Scientist: How does an antibody grip a surface where charged side chains, exposed backbone and greasy patches lie side by side? That is the problem posed by this site on an HNH nuclease domain-containing protein from a marine sediment metagenome.

The target sequence is MSKKYKGLKRTPRDKTLDDLQRRYIRLISGGYCKRCGEYVGERMIEVAHIYRRNRKTVRWDFRNVYPLCKDNPLTGRKGCHYQLDSDPIKMASFLYDVLTTEEVEDLQRLANMTIKDYPIDREKIKAELKEKIRLLEV

The starting antibody Fv is VH: EVQLVESGGVVVQPGGSLRLSCAASGFTFSSYNMSWVRQAPGKGLEWVSLIKRSSGYTYYADSVKGRFTISRDNSKNSLYLQMSSLRAEDTALYYCASIELILGHPLGNYLDVWGKGTTVTVSS VL: DIQMTQSPSSLSASVGDRVTITCQASQVNVESLNWYQQKPGKAPKLLIYDTSKLQTGVPSRFSGSGSGTDFTFTISSLQPEDIATYYCQQDFFNFITFGPGTKVDIK

Co-folded model of the target and the binder:
């Protein structure tokens, strides 16, 4: 492409933010599941969303994302990620363990908004994730 | 006023069992994760256990895992620590404490309200 | 196995002195560090949470800083009522760890 496009800055794509978030979540977990507290190793840690990823207003909100263990194929044990995704009562109990009532209400409110009504700053999210990863890699 | 009051600390023989209680008042007990912390005479603070407010999930220090059981009864505003297979090194002042959440992930917790403690002595 | 160290284990200083206590974590997995003051015969009291945030009602002479594994607690001008033992504390995925404590006395 010609140089007439210089100075334009791309908004970070979903995959870029998702990849940074996964890196961050696995690093802060140290291989431990936030719910059961078991050590499973970083590769066995999944990025679990309270409100699913299609809720872009909260997709990268730290209140909406937790390191949870995945299914163990060797033992057949269902991981905490599956257990919470498949049981709304367990999901609600976990949410109130890790967030205040006010935080739960705010997260719910934001999750029910559209990006038009609640625009997110993708550059700020990217910068925050990069800084958090940098502090953990000291 | 916000208050946590521990009770049940006594002198007990090694290998014995004991149940500690902590009564909460002046705040909504069911809104808080709760913890036990102990302090041996002349020593520092040692975390013992915590229990979550909603799921009831429990977590233990390695030094007490398998011997101690934390529980709560939100209808009675009470926290409990069932201790068994007691050892001399369990001799301590046992505090009950409330856990305040620091907002957001991965921010941690701090211990906000503390009781005065109840003394457990494991001695023959 | 998460460990916390504190330096120094004890100190004596004059009223008005700047006092610095350091805390080092064995791992960099959680960045929320808290500081407690415990006076003789009393329960601990939170002074600083989340590394640098001052709890309500705590005098501004108390401060905290740090990142990674290295954290610092400072009393800018030591007062007689600051005689106490100070503990750092971290929360790592529902496992709480205290440092061994630093005893502060007045000369």
């Amino acid at each position: 492409m010609s140089k007439k496009y210089k100075g334009l800055k791309r908004t970070p794509r979903d995959k870029t933010l998702d990849d940074l978030q996964r890196r961050y979540i696995r690093l802060i977990s140290g291989g431990y599941c936030k719910r059961c507290g078991e050590y499973v190793g970083e590769r066995m840690i999944e990025v679990a969303h309270i409100y699913r990823r299609n809720r872009k207003t909260v997709r990268w909100d730290f209140r909406n994302v937790y390191p949870l263990c995945k299914d163990n194929p060797l033992t057949g044990r269902k991981g905490c990620h599956y257990q919470l995704d498949s049981d709304p009562i367990k999901m609600a109990s976990f949410l109130y363990d890790v967030l205040t009532t006010e935080e739960v209400e705010d997260l719910q409110r934001l999750a029910n908004m559209t990006i038009k009504d609640y625009p997110i700053d993708r550059e700020k999210i990217k910068a925050e994730l990069k800084e958090k990863i940098r502090l953990l890699e000291v | 006023e916000v208050q946590l009051v521990e009770s049940g600390g006594v002198v007990v023989q090694p290998g014995g069992s004991l149940r500690l209680s902590c009564a909460a008042s002046g705040f909504t007990f069911s809104s808080y994760n709760m913890s036990w912390v102990r302090q041996a005479p002349g020593k520092g603070l040692e975390w013992v256990s915590l229990i979550k407010r909603s799921s009831g999930y429990t977590y233990y220090a390695d030094s007490v895992k398998g011997r101690f059981t934390i529980s709560r009864d939100n209808s009675k505003n009470s926290l409990y620590l069932q201790m068994s297979s007691l050892r001399a090194e369990d001799t301590a002042l046992y505090y009950c404490a409330s856990i305040e959440l620091i907002l957001g992930h991965p921010l941690g917790n701090y211990l906000d309200v503390w009781g005065k403690g109840t003394t457990v002595t494991v001695s023959s | 196995d998460i460990q916390m160290t504190q330096s120094p284990s004890s100190l004596s200083a004059s009223v008005g002195d700047r006092v610095t206590i350091t805390c080092q974590a064995s791992q960099v997995n959680v960045e929320s560090l808290n500081w407690y003051q415990q006076k003789p015969g009393k329960a601990p009291k939170l002074l600083i949470y989340d590394t640098s945030k001052l709890q309500t009602g705590v005098p501004s002479r108390f401060s905290g800083s740090g990142s990674g594994t290295d954290f610092t607690f400072t009393i800018s001008s030591l007062q007689p009522e600051d005689i106490a033992t100070y503990y750092c504390q971290q929360d790592f995925f529902n496992f709480i760890t205290f440092g061994p404590g630093t005893k502060v006395d007045i000369k």

Colleague: It has to supply polar partners and nonpolar cover in the right places. All the structures and binding changes here are a model's predictions, not measurements. Numbering runs sequentially along each chain. HC and LC mark the antibody's heavy and light chains, and unmarked residues belong to the target.

Scientist: The first trial is HC Y57G, in CDR-H2, where the tyrosine lies against Arg35. What happens?

Colleague: The swap is computed to be strongly unfavorable. Glycine makes no lasting contact, and HC Pro106 loses touch with Tyr24. Arg35 probably needs a side chain to lean on, and glycine may also loosen the loop.

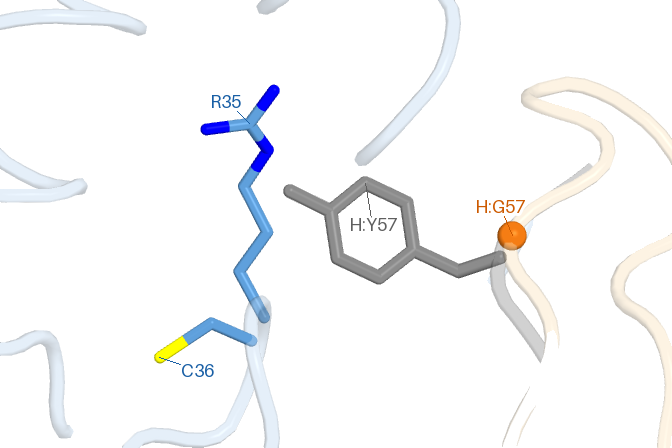
HC Y57G beside Arg35 and Cys36, with the old side chain in gray, the new in orange and target residues in blue. Here and below, any dashes link polar atoms that lie close in one sampled model; the discussion ignores those that don't recur across predictions.

Scientist: What about LC E31F? That CDR-L1 glutamate has no consistent target contact.

Colleague: It is computed to be neutral, so the start remains the working design. The ring reaches Ile28 and HC Ser54 gains a hydrogen bond to Ser93, but HC Pro106 leaves Tyr24. Gains and losses may cancel.

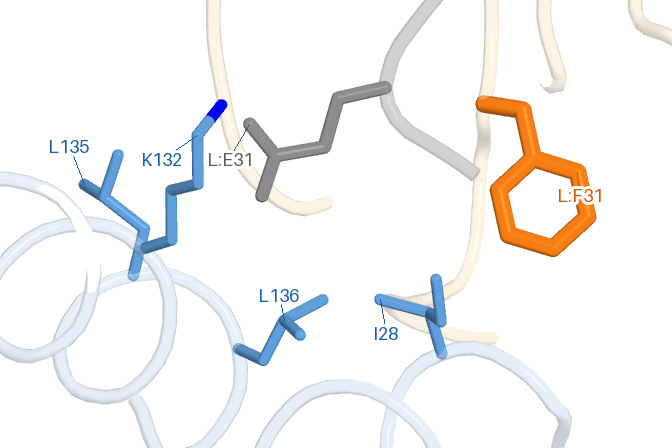
LC E31F with Ile28, Lys132, Leu135 and Leu136.

Scientist: Next, HC S54R comes with HC Y59L. The serine touches Ser93 and Tyr96 and bonds through its backbone to Asp97, while the tyrosine hydrogen-bonds to the Arg35 backbone. How do they fare?

Colleague: Together they are computed to be very unfavorable, and no reliable binding arrangement emerges. Arginine may crowd the helix, and leucine cannot make the tyrosine's bond, but either could be responsible.

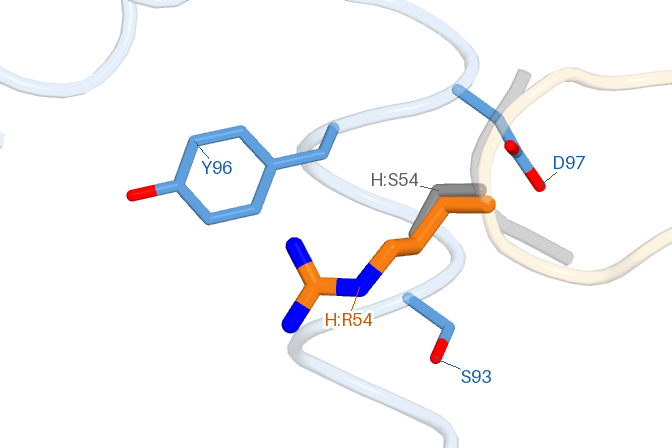
HC S54R with Ser93, Tyr96 and Asp97.

Scientist: In CDR-H3, HC Leu103 rests on Glu103. What does HC L103F do?

Colleague: This one is computed to be favorable and enters the working design. Phenylalanine covers both Glu102 and Glu103, while HC Pro106 trades Tyr24 for Phe62, Arg63 and Leu99. The broader ring probably lies along the glutamates' nonpolar stems and helps seat the loop.

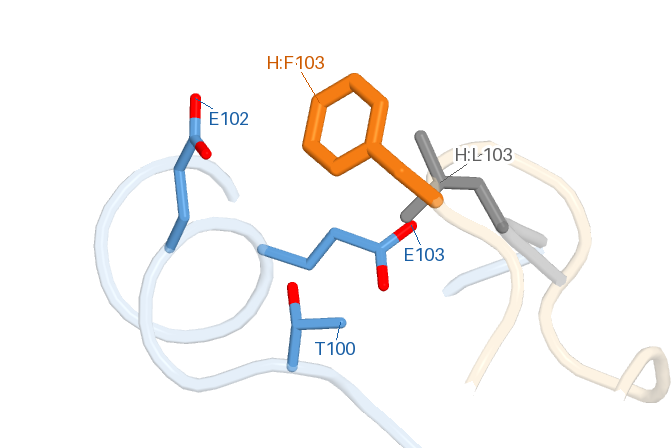
HC L103F with Thr100, Glu102 and Glu103.

Scientist: HC Tyr57 now touches both Arg35 and Cys36. And with HC Y57I?

Colleague: Binding is computed to be essentially unchanged, and tyrosine stays. Isoleucine keeps only the Arg35 contact. Set beside glycine, that suggests nonpolar bulk matters here more than the ring or hydroxyl.

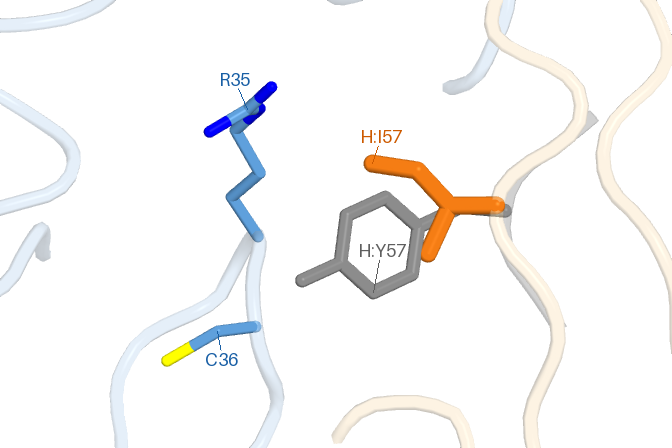
HC Y57I with Arg35 and Cys36.

Scientist: LC Asn94, in CDR-L3, hydrogen-bonds to the Lys34 backbone. How does LC N94S compare?

Colleague: The effect is computed to be negligible, and the swap is not kept. The shorter serine only grazes Lys34, so that bond seems to contribute little.

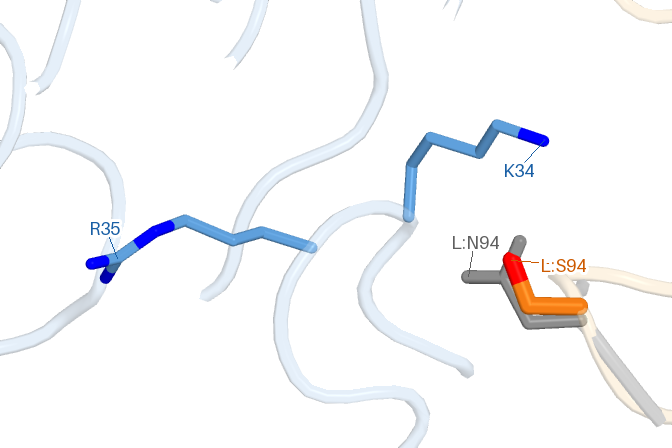
LC N94S with Lys34 and Arg35.

Scientist: Take HC S55I with HC Y59F. The serine bonds to Asp97 through both backbone and side chain, and the tyrosine bonds to the Arg35 backbone. What follows?

Colleague: The pair is computed to be strongly unfavorable, leaving the antibody's placement uncertain. Each swap removes a hydroxyl, plausibly costing a hydrogen bond, though their effects cannot be separated.

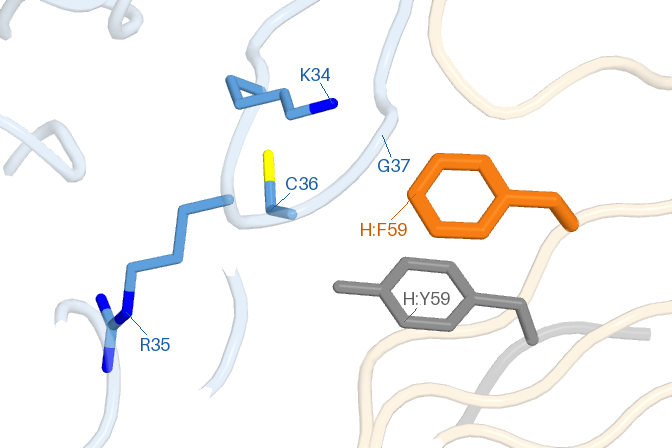
HC Y59F with Lys34, Arg35, Cys36 and Gly37.

Scientist: HC Gly104 makes a backbone hydrogen bond to Glu103. What comes of HC G104A?

Colleague: Adding the methyl is computed to be unfavorable. The bond survives, but HC Pro106 loses Phe62 and HC Leu107 loses Tyr66. LC Glu31 exchanges a salt bridge with Lys34, present in the working design, for a hydrogen bond to Tyr24. Glycine may permit a loop shape that alanine strains.

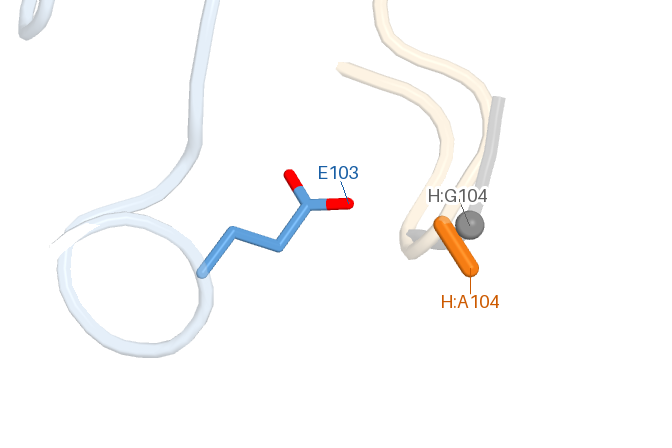
HC G104A with Glu103.

Scientist: HC Arg53 lies against Tyr96 and hydrogen-bonds to the backbones of Tyr96 and Leu99. What about HC R53Q?

Colleague: Glutamine is computed to be highly unfavorable. Only the bond to Tyr96 remains, and HC Pro106 also loses Leu99. Arginine's reach and multiple donors probably suit the carbonyls exposed at this helix end.

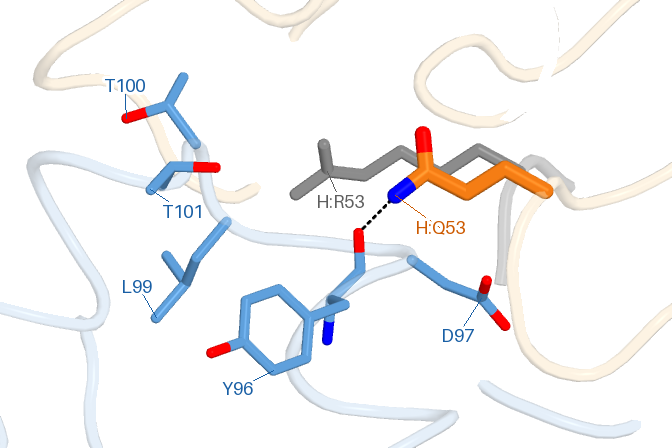
HC R53Q with Tyr96, Asp97, Leu99, Thr100 and Thr101.

Scientist: Now HC S54Y joins LC F93R. The serine touches Ser93 and bonds through its backbone to Asp97. The phenylalanine contacts Ile28, Ser29, Tyr32, Cys33, Lys34 and Pro67. What is the result?

Colleague: The combination is computed to be strongly unfavorable. Tyrosine keeps the serine's contacts and adds Tyr96, which HC Arg53 stops lying against. The new arginine retains Ser29, Tyr32 and Lys34, placing its positive charge near that lysine's. Repulsion or crowding could each contribute, and a new salt bridge from HC Lys65 to Glu38 does not compensate.

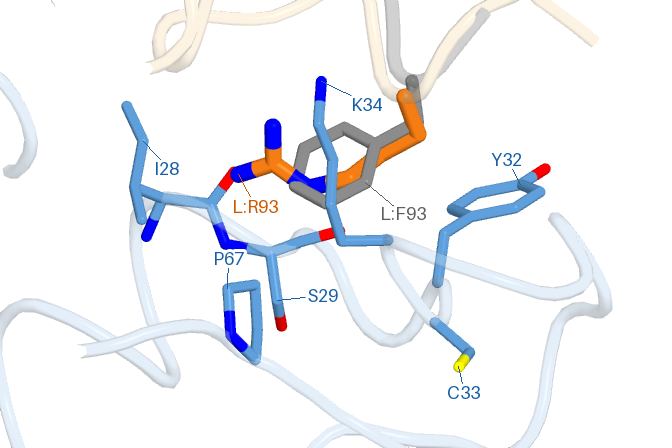
LC F93R with Ile28, Ser29, Tyr32, Cys33, Lys34 and Pro67.

Scientist: What does HC Y59P do alone, replacing the tyrosine that bonds to the Arg35 backbone?

Colleague: It too is computed to be very unfavorable, with no dependable model of the complex. Proline cannot supply that bond and may also distort the antibody's backbone, so this does not isolate the hydroxyl's role.

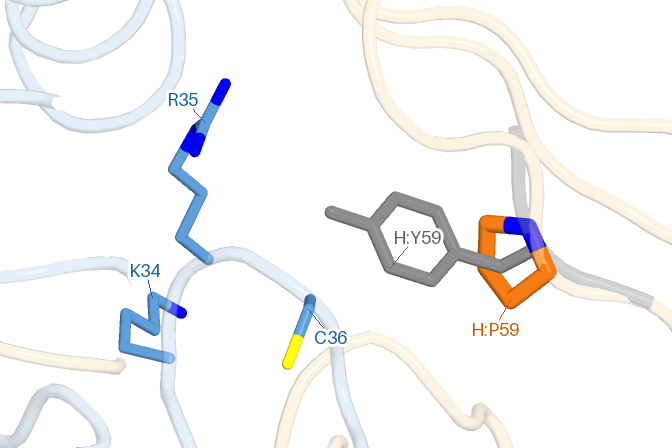
HC Y59P with Lys34, Arg35 and Cys36.

Scientist: Back at HC Arg53, with its bonds to the Tyr96 and Leu99 backbones, how does HC R53G fare?

Colleague: It is computed to be unfavorable, though less so than glutamine. Glycine merely brushes Asp97, while HC Ser54 gains a bond to the Ser93 backbone and HC Tyr59 reaches Gly37. Both replacements suggest that arginine's bridging matters, but the contacts do not clearly explain glycine's milder cost.

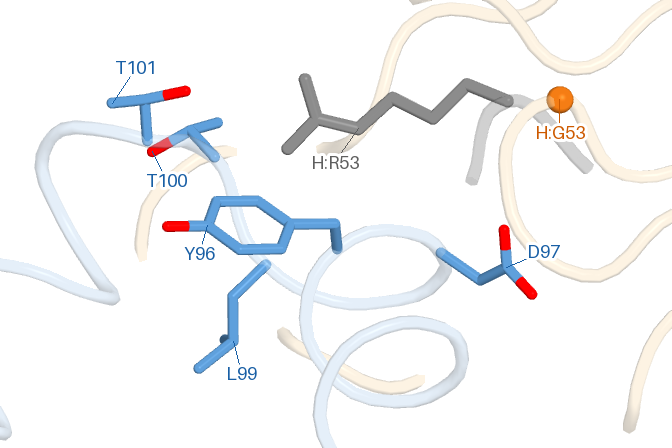
HC R53G with Tyr96, Asp97, Leu99, Thr100 and Thr101.

Scientist: And LC F93M, where the ring sits among Ile28, Ser29, Tyr32, Cys33, Lys34 and Pro67?

Colleague: Methionine is computed to be favorable and joins HC L103F in the working design. It gives up Ile28 and Cys33, but LC Asn29 now bonds to the Ile28 backbone, LC Phe92 meets Ser29 and HC Tyr59 meets Gly37. HC Pro106 loses Leu99, and LC Phe95 loses Gly37. A flexible, uncharged chain may let its neighbors settle better.

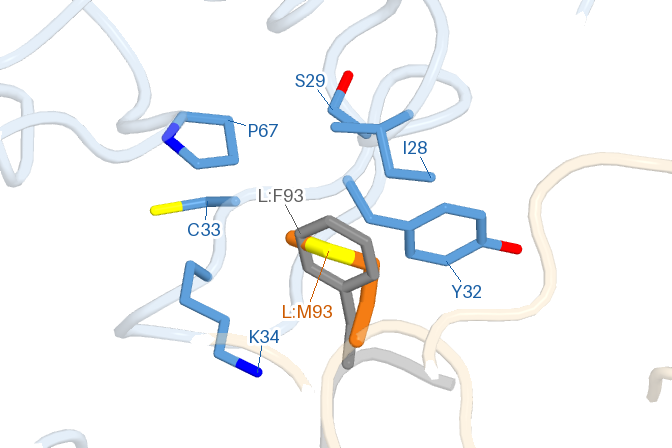
LC F93M with Ile28, Ser29, Tyr32, Cys33, Lys34 and Pro67.

Scientist: What happens with HC S55N, at the serine whose backbone and side chain both bond to Asp97?

Colleague: The swap is computed to be strongly unfavorable. Yet asparagine keeps both bonds, and HC Arg53 adds a backbone bond to Asp97, although LC Asn29 loses its bond to Ile28. The contacts do not explain so large a drop; perhaps the space suits only a small residue.

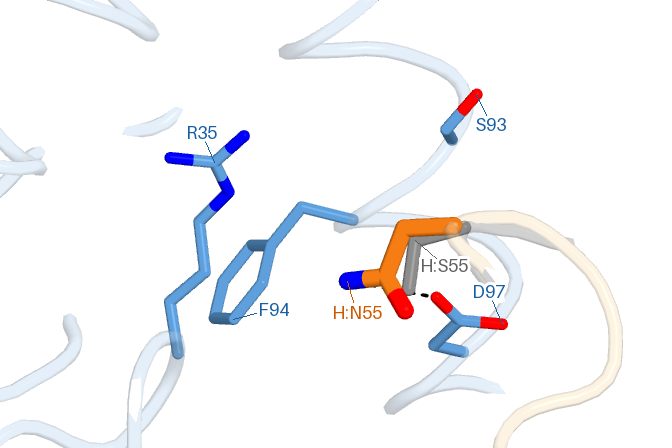
HC S55N with Arg35, Ser93, Phe94 and Asp97.

Scientist: Consider HC S54A with HC H105N. The serine now touches and hydrogen-bonds to Ser93, besides its backbone bond to Asp97, and the histidine only skims Glu103. How do they do?

Colleague: The pair is computed to be favorable, and both are kept. Alanine loses the bond to Ser93 but holds the other contacts, and asparagine likewise hardly meets Glu103. HC Leu107 gains a backbone bond to Lys34, while LC Asn29 stops packing against Ile28. CDR-H3 may sit better, but neither swap can be credited alone.

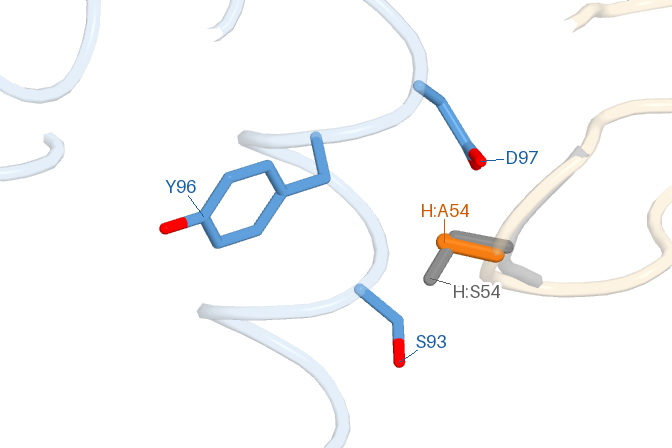
HC S54A with Ser93, Tyr96 and Asp97.

Scientist: Which design is best overall?

Colleague: The one carrying HC S54A, HC L103F, HC H105N and LC F93M. It is computed to be far more favorable than the start, with a confidently modelled interface.

Its sequence is VH: EVQLVESGGVVVQPGGSLRLSCAASGFTFSSYNMSWVRQAPGKGLEWVSLIKRASGYTYYADSVKGRFTISRDNSKNSLYLQMSSLRAEDTALYYCASIELIFGNPLGNYLDVWGKGTTVTVSS VL: DIQMTQSPSSLSASVGDRVTITCQASQVNVESLNWYQQKPGKAPKLLIYDTSKLQTGVPSRFSGSGSGTDFTFTISSLQPEDIATYYCQQDFMNFITFGPGTKVDIK

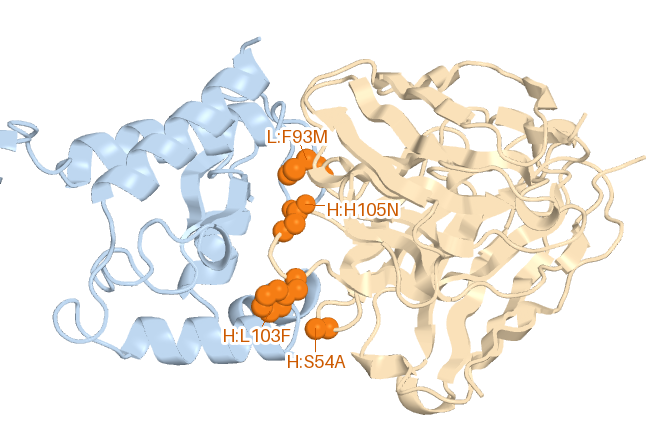
The whole final complex, with the target in pale blue, the antibody in pale orange and the changed side chains as orange spheres.

Scientist: So what does this target want from a binder?

Colleague: The predictions favor a close polar fit around Asp97, with arginine at HC 53 bridging the Tyr96 and Leu99 backbones, serine at HC 55 and probably a small residue at HC 54. Against Arg35, they favor nonpolar bulk at HC 57 and keeping tyrosine at HC 59. CDR-H3 does best with phenylalanine at HC 103 over Glu102 and Glu103, followed by glycine. At LC 93, flexible, uncharged methionine suits the patch around Tyr32 and Pro67, while LC 31 and LC 94 each tolerate the replacement tried.

They argue against shortening HC Arg53, enlarging HC Ser55 or HC Gly104, and putting glycine at HC 57 or proline at HC 59. Bulk at HC 54 and positive charge beside Lys34 also look risky, though that evidence comes only from paired swaps.